# Tracing mutations in a nanobody designed against Treponema LolA

The target was the outer membrane lipoprotein carrier protein LolA from Treponema.

Target sequence: MKKNITTILFVLISSFCFSQNITTAGDFFSSVSDRYAQIQDYIVDMNITVGSSTQQATAMFKRPDKLRLDFKSPAEQCIVFNGNTLSIYLPQYRTILTQDVEQSNAGGSSLATPQGLSLIKRGYTIQYDATSAPQPLEEGSSENVIILLMNRKSATETFKTLRVMIYPDGKLIRRIEAIPVSGGKITFDFYNYRINAGVGSKNFVFDAPSTAKSFNDFLFVD

Starting nanobody, numbered sequentially along the chain: EVQLLESGGGEVQPGGSLRLSCAASGFTFSRSQMSWYRQAPGKQREWVSVISFIGQTAYAESVKGRFTISRDNAKNTLYLQMSSLRAEDTAVYYCAKTNDVFFWFVSSDTVYWGQGTLVTVKP

Predicted structure:
Amino acid sequence: MKKNITTILFVLISSFCFSQNITTAGDFFSSVSDRYAQIQDYIVDMNITVGSSTQQATAMFKRPDKLRLDFKSPAEQCIVFNGNTLSIYLPQYRTILTQDVEQSNAGGSSLATPQGLSLIKRGYTIQYDATSAPQPLEEGSSENVIILLMNRKSATETFKTLRVMIYPDGKLIRRIEAIPVSGGKITFDFYNYRINAGVGSKNFVFDAPSTAKSFNDFLFVD
Amino acid sequence: EVQLLESGGGEVQPGGSLRLSCAASGFTFSRSQMSWYRQAPGKQREWVSVISFIGQTAYAESVKGRFTISRDNAKNTLYLQMSSLRAEDTAVYYCAKTNDVFFWFVSSDTVYWGQGTLVTVKP
């Protein structure tokens, strides 16, 4: 008889759980997008990994849409978007690639920017990857992240699938795993953010050796 | 029209080598990103390797160090040199063309496929 009374009491006590509001994955991502929309500029260290190959860069962003990547590996490689023209210097191939880009056509060119996050929100379904709780970035990692799984809504989107890993407290992106329509998985790692560092507009002027081979309109060859 | 014609498939013993070719026509091959995919019986088609129009390469982890992608723009031909072949490499291999040139900055679209060439690695 006393066991049944104790069991009823424990059932009633467990009904006091406080965690009744779970932020949806879409609402969480919107809060991340809002965080990035308030940033004037940032500097961040990046790794870009495709298969067995990793490149290392420092990225600079300036509102509304300027982006610069200066690579340590490969040395002297750089990517600049000045708001109108995407310019890429590939020193290993002595090659310059340029593309004049309208804002709408540049939608997938940069994922960890206000414009990139806005386009993701429109073009992708967004859900938690297994859990809404923070979890280690990878087995053995001391960094905890919230993981979002994103699938494209339309066959016209550059990536079929995105897994986005976000610092829960700062709402800054730590990792993006992207599966393009063709090619292998691409992993973008972001770390050592320096928010509102005072990045000047002069950093977004493209400068490369005049002896490199140039290819214009490289994205839209039929 | 875009045409991709694979060849070079066949039977091989484990540890053996094969060289696949893909003859391309109907587009500007020298300005196109080219890829190899494979499909084992009962499995989804999976990416193997990619080469950009300027010669950048990437490989799936399962084939790294054993497979080498290359291109000959003068012959409009894509190659896959396969070595140290294993039973799990048995698949139909497909040549593919996309409009992507630098694949993490591109709004990708159409993929064109060849008919495939069968590679069988006998145990």
């Amino acid at each position: 008889m006393k066991k049944n009374i104790t069991t009823i009491l424990f059932v009633l006590i467990s009904s006091f759980c406080f965690s009744q509001n779970i932020t949806t994955a879409g609402d969480f991502f919107s809060s991340v997008s809002d965080r990035y929309a308030q940033i004037q500029d940032y500097i961040v260290d990046m790794n870009i990994t495709v298969g067995s190959s990793t490149q290392q860069a420092t990225a600079m962003f300036k509102r509304p849409d300027k982006l610069r990547l200066d690579f340590k590996s490969p040395a002297e490689q750089c990517i600049v978007f000045n708001g109108n023209t995407l310019s890429i210097y590939l020193p290993q191939y002595r090659t310059i690639l340029t593309q004049d880009v309208e804002q709408s056509n540049a939608g997938g060119s940069s994922l960890a920017t206000p414009q990139g996050l806005s386009l993701i929100k429109r073009g992708y379904t967004i859900q938690y990857d297994a859990t809404s709780a923070p979890q280690p970035l990878e087995e053995g990692s001391s960094e905890n992240v919230i993981i979002l799984l994103m699938n494209r809504k339309s066959a016209t989107e550059t990536f079929k699938t995105l897994r986005v890993m976000i610092y829960p407290d700062g709402k800054l992106i730590r990792r993006i795993e992207a599966i393009p329509v063709s090619g292998g998985k691409i992993t973008f790692d972001f770390y050592n953010y320096r928010i509102n560092a005072g990045v000047g507009s002069k950093n977004f002027v493209f400068d490369a050796p005049s002896t490199a081979k140039s290819f214009n309109d490289f994205l839209f060859v039929d | 029209e875009v045409q991709l014609l694979e060849s070079g498939g066949g039977e091989v013993q484990p540890g053996g080598s094969l060289r696949l070719s893909c003859a391309a026509s109907g587009f500007t091959f020298s300005r196109s990103q080219m890829s190899w995919y494979r499909q084992a019986p009962g499995k989804q088609r999976e990416w193997v390797s990619v080469i950009s129009f300027i010669g950048q390469t990437a490989y799936a982890e399962s084939v790294k160090g054993r497979f080498t992608i290359s291109r000959d723009n003068a012959k409009n031909t894509l190659y896959l040199q396969m070595s140290s072949l294993r039973a799990e490499d048995t698949a139909v291999y497909y040549c593919a063309k996309t409009n992507d040139v630098f694949f993490w900055f591109v709004s990708s679209d159409t993929v064109y496929w060849g008919q495939g060439t069968l590679v069988t690695v006998k145990p």

All structures and binding outcomes described here were predicted computationally rather than measured.

## Trial 1: G55Y

The predicted affinity conferred by G55Y roughly equalled that of the starting design. In the binder's CDR2, G55 only grazed target Y93, and the much larger tyrosine did no more. The pose shifted: binder Y59 gained a backbone hydrogen bond with target S52, and binder F105 reached target F218 and L219. Meanwhile, binder W104 left target F188, and binder S107 lost its backbone hydrogen bond to target T158. These changes may have cancelled out, and the starting design remained the running best.

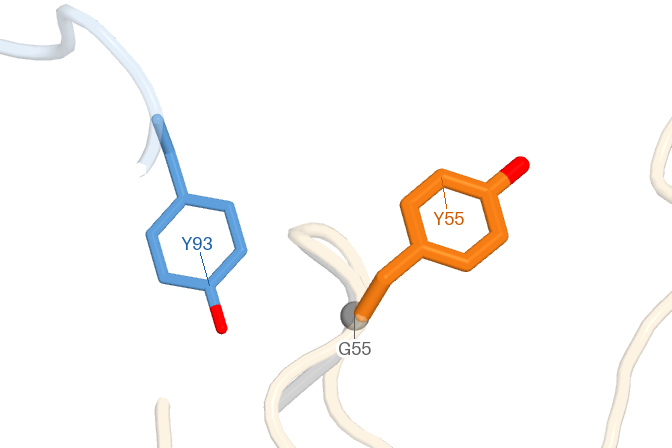
G55Y beside target Y93, with the old side chain in gray, the new one in orange and the target in blue. Here and below, any dashes link polar atoms that lie close in one sampled model; only those that persist from model to model count as bonds in the text.

## Trial 2: F53L

F53L appeared to impair modelled binding to the target. The phenylalanine in CDR2 had rested against target L97 and F215, whereas the leucine variant could not be placed reliably. Leucine is hydrophobic but lacks a broad, flat ring, so this patch may need size and shape as well as nonpolar character. The mutation was dropped.

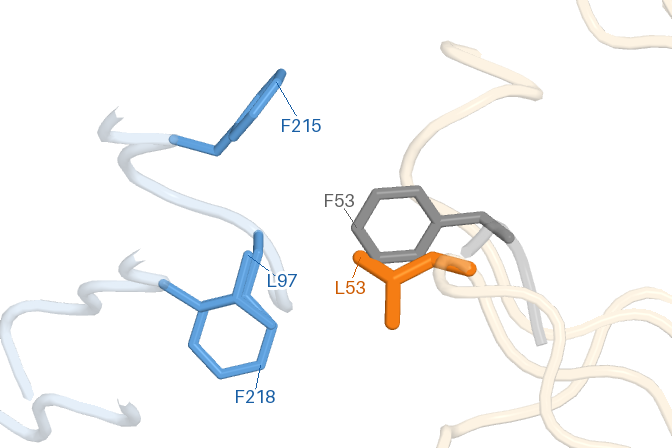
F53L with target L97, F215 and F218.

## Trial 3: F53D

Predicted affinity for the F53D variant went down. Again, no dependable pose emerged. Aspartate is short, charged and costly to strip of water, making it a poor partner for target L97 and F215. Together, the two substitutions suggested that the aromatic ring mattered, and the binder kept F53.

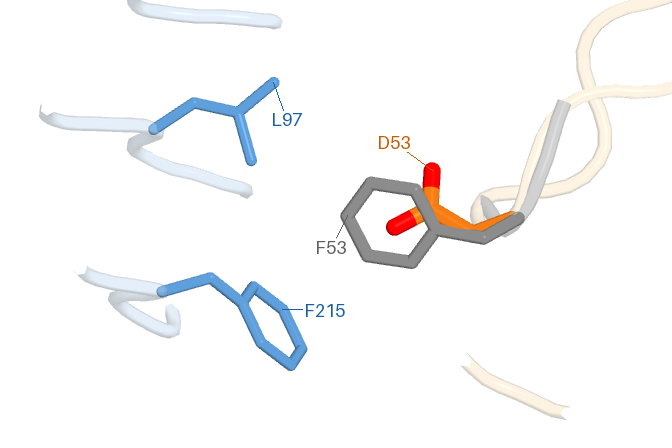
F53D overlaid on the earlier design's pose, with target L97 and F215.

## Trial 4: S108L

The computed affinity conferred by S108L trailed that of the running best. In CDR3, binder S108 had lain against target T158 and made a backbone hydrogen bond to it. Leucine could in principle keep that bond, but its bulk may have prevented a close approach to this polar loop. The variant's pose was too uncertain to confirm this, and serine stayed.

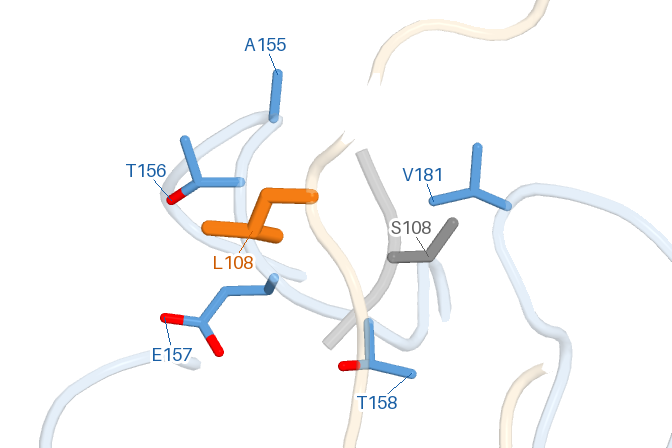
S108L overlaid on the earlier design's pose, with target A155, T156, E157, T158 and V181.

## Trial 5: A58E/T98I

A58E/T98I appeared to weaken predicted binding. Binder A58 in CDR2 had brushed target V50, while binder T98 in CDR3 had sat against target S182. The double mutant had no trustworthy pose. Glutamate may have put a charge beside the nonpolar valine, or isoleucine may have fitted poorly against the small, polar serine. Neither mutation was tested alone, so neither could be singled out, and both were discarded.

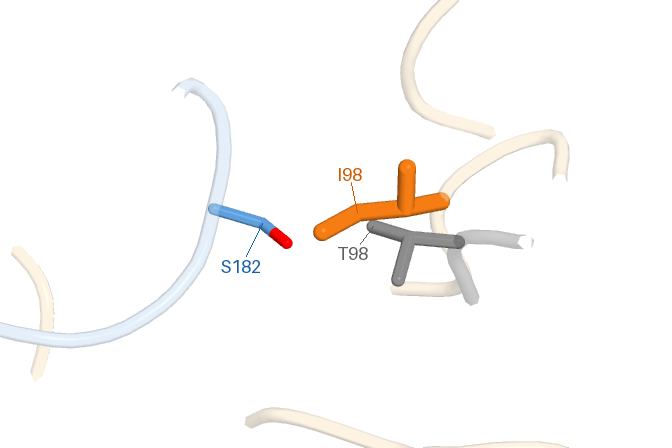
T98I overlaid on the earlier design's pose, with target S182.

## Trial 6: S32Y

Predicted affinity for the S32Y variant went up sharply. The serine in CDR1 had no consistent partner, but tyrosine formed a hydrogen bond to the backbone of target D222. Both side chains carry a hydroxyl, so tyrosine's longer reach probably mattered.

The pose also shifted. In the binder's framework, Y37 gained a hydrogen bond to target S182, and W47 settled against target V50 and G51. Contacts from binder W104 to target F188 and from binder F105 to target S109 disappeared. The benefit may have come partly from this reseating, and the variant became the running best.

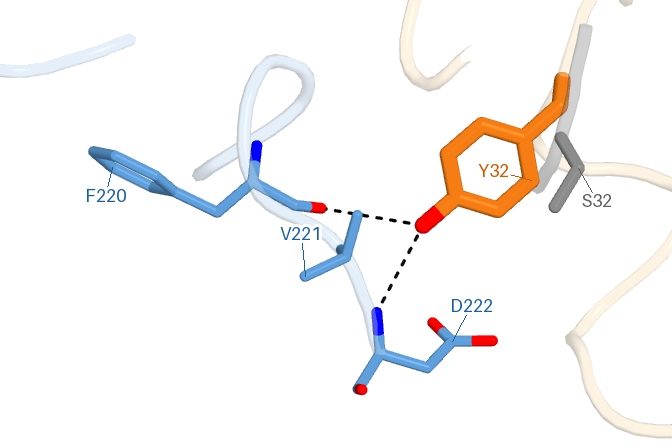
S32Y with target F220, V221 and D222.

## Trial 7: F105L

The modelled affinity conferred by F105L exceeded that of the running best. Binder F105 in CDR3 had touched target L86, I88, A106, G107, F218 and L219, of which leucine retained only A106, G107 and F218. Elsewhere, binder Y32 gained packing against target V221 and a hydrogen bond to its backbone. Binder F102 left target I88, and binder S107 lost its backbone bond to target T158.

A smaller hydrophobic residue may have let the rest of the interface settle more comfortably, even while touching less itself. F105L was carried forward with S32Y.

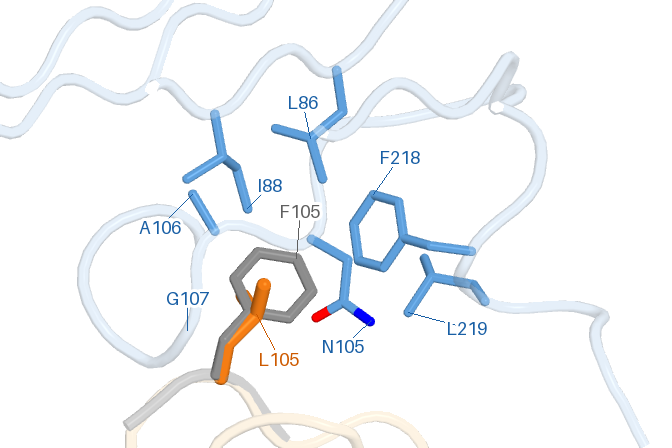
F105L with target L86, I88, N105, A106, G107, F218 and L219.

## Trial 8: I54V

I54V appeared to have essentially no effect on predicted binding. At this CDR2 position, both residues nestled against target L90 and Y93 and made a backbone hydrogen bond to the latter. Valine preserves isoleucine's branched, nonpolar character, and the missing carbon seemed dispensable. The running best retained I54.

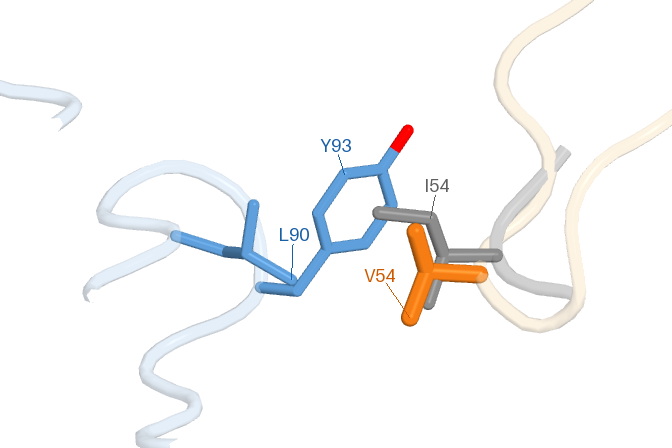
I54V with target L90 and Y93.

## Trial 9: G55Y

Predicted affinity for the G55Y variant, now built on S32Y/F105L, went up. Neither glycine nor tyrosine touched the target consistently, so direct contact did not explain the gain. Elsewhere, binder R31 and F53 replaced binder V101 and L105 against target F218. Binder V106 reached target F159, while binder Y32 lost its bond to the backbone of target V221.

Replacing a flexible glycine may have altered how CDR2 sat. G55Y was kept, and the contrast with trial 1 showed that a mutation's effect can depend on the surrounding sequence.

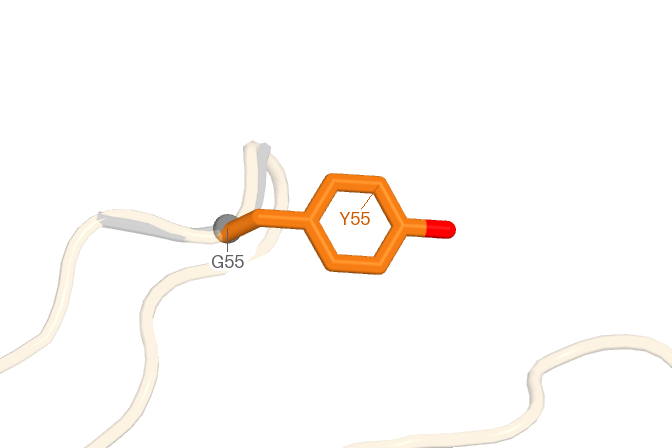
G55Y, with no target residue near enough to be drawn.

## Trial 10: Q56T

The expected affinity conferred by Q56T fell far below that of the running best. Binder Q56 in CDR2 had only skimmed target Q55 and Q77, and the shorter threonine found no lasting partner. That loss alone hardly explained so large a drop. However, target F218 also switched from binder R31 and F53 back to binder V101 and L105, and binder V106 moved from target F159 to P180. Threonine branches close to the backbone and may have disturbed the loop. Glutamine stayed.

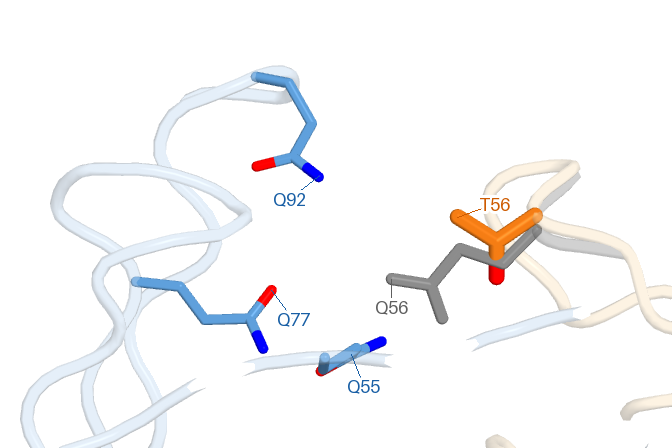
Q56T with target Q55, Q77 and Q92.

## Trial 11: F103Q

F103Q appeared to impair computed binding severely. In CDR3, the phenylalanine had spanned target V50 and S53, while glutamine reached only V50. Binder R31 and F53 again lost target F218, and binder S107 lost target F220. New contacts, including binder W104 with target I48, evidently did not compensate. A flexible, polar amide was probably a poor substitute for the ring's rigid surface, and the mutation was dropped.

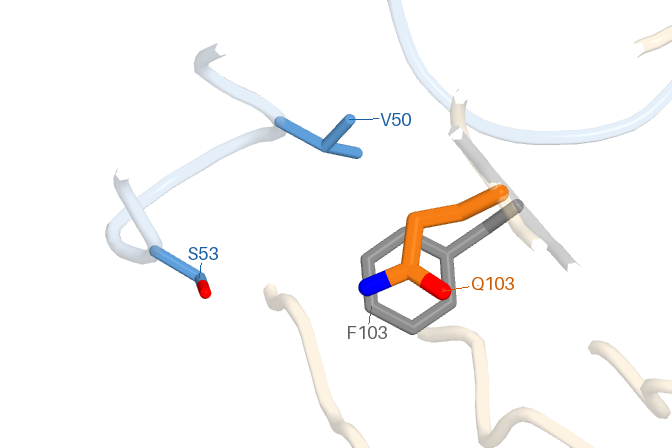
F103Q with target V50 and S53.

## Trial 12: F103I

Predicted affinity for the F103I variant went down steeply. Where phenylalanine had lain against target V50 and S53, isoleucine made only glancing contact with them and with target I186. Binder Y32 regained its bond to the backbone of target D222, but binder R31 and F53 lost target F218. Since polar and aliphatic replacements both fared badly, the position seemed to need the ring's reach and shape. The binder kept F103.

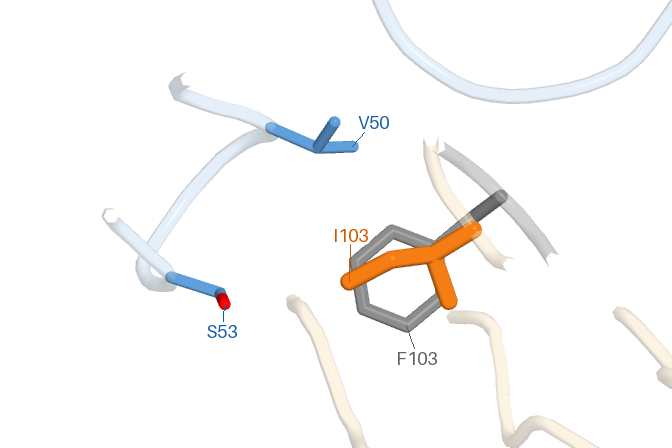
F103I with target V50 and S53.

## Trial 13: A58V

The predicted affinity conferred by A58V trailed that of the running best by a wide margin. Alanine had rested on target V50, and valine extended that contact to target G51 and S53. Binder Q56 also reached target Y93. Yet binder W47 lost target V50, and target F218 again passed from binder R31 and F53 to binder V101 and L105.

The added bulk may have wedged the binder out of position, a reading compatible with A58E/T98I. Alanine was retained.

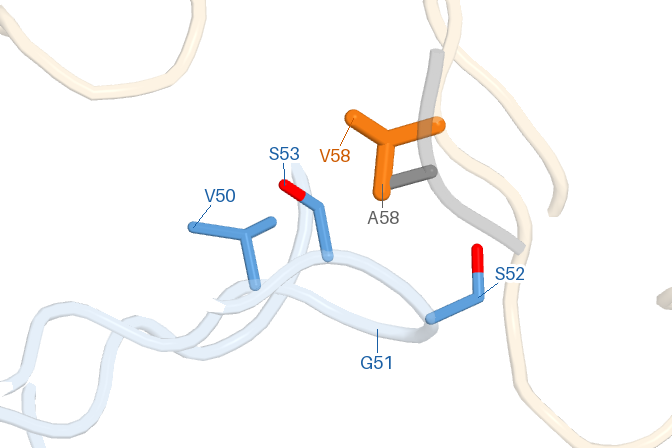
A58V with target V50, G51, S52 and S53.

## Trial 14: F102L/S107R

F102L/S107R appeared to improve modelled binding to the target. In CDR3, binder F102 had contacted target L90, L97 and L219, while leucine kept only L90. Arginine preserved the serine's backbone hydrogen bond to target T158 and its contact with target F220, and its long side chain also reached target N105.

Elsewhere, binder Y55, W104 and L105 gained contacts with target Y93, L90 and I88, respectively, while binder V106 left target T158. Leucine may have freed room for its neighbors, and arginine may have added useful surface, but their contributions could not be separated. Both were kept.

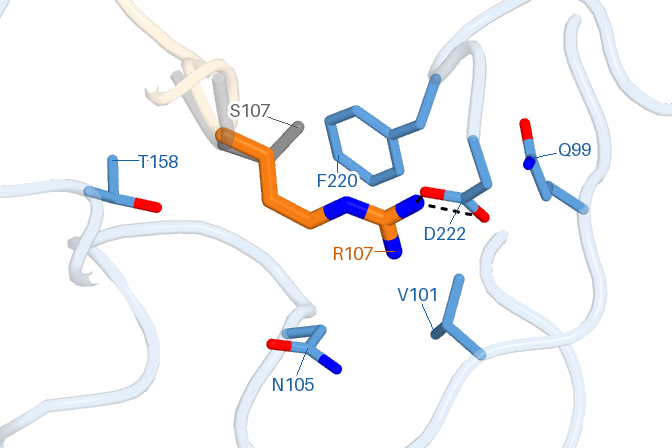
S107R with target Q99, V101, N105, T158, F220 and D222.

## The resulting design

The best design overall carried S32Y/G55Y/F102L/F105L/S107R. It was predicted to bind far better than the starting nanobody, with a confidently modelled interface.

Final sequence: EVQLLESGGGEVQPGGSLRLSCAASGFTFSRYQMSWYRQAPGKQREWVSVISFIYQTAYAESVKGRFTISRDNAKNTLYLQMSSLRAEDTAVYYCAKTNDVLFWLVRSDTVYWGQGTLVTVKP

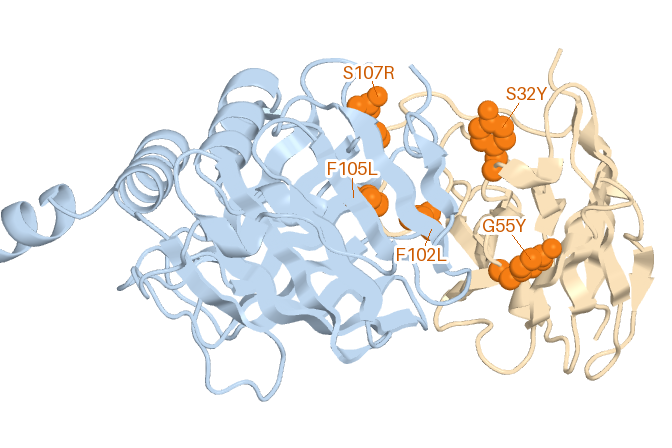
The whole final complex, with the target in pale blue, the binder in pale orange and the side chains changed from the start as orange spheres.

## What LolA wants from a binder

The predictions favored aromatic side chains at three binder positions: Y32 reaching the target's C-terminal tail, F53 against target L90, L97 and F218, and F103 across target V50 and S53. Binder Y55 helped only once S32Y/F105L was present.

Other hydrophobic sites suited smaller residues. Leucine was preferred to phenylalanine at binder position 105, finally lying against target I88, G107, L219 and F220. Isoleucine or valine served at binder position 54, against target L90 and Y93. Binder L102 and R107 were favored as a pair. Binder Y37, W47 and W104 also supported the modelled interface, as did backbone hydrogen bonds to target S52 and T158, although those three residues were never varied.

The predictions argued against removing the rings of binder F53 or F103, enlarging binder A58 or S108, or replacing binder Q56 with threonine. Every large setback coincided with binder R31 and F53 losing target F218, so that arrangement seemed worth preserving, even over extra contacts at the mutated site.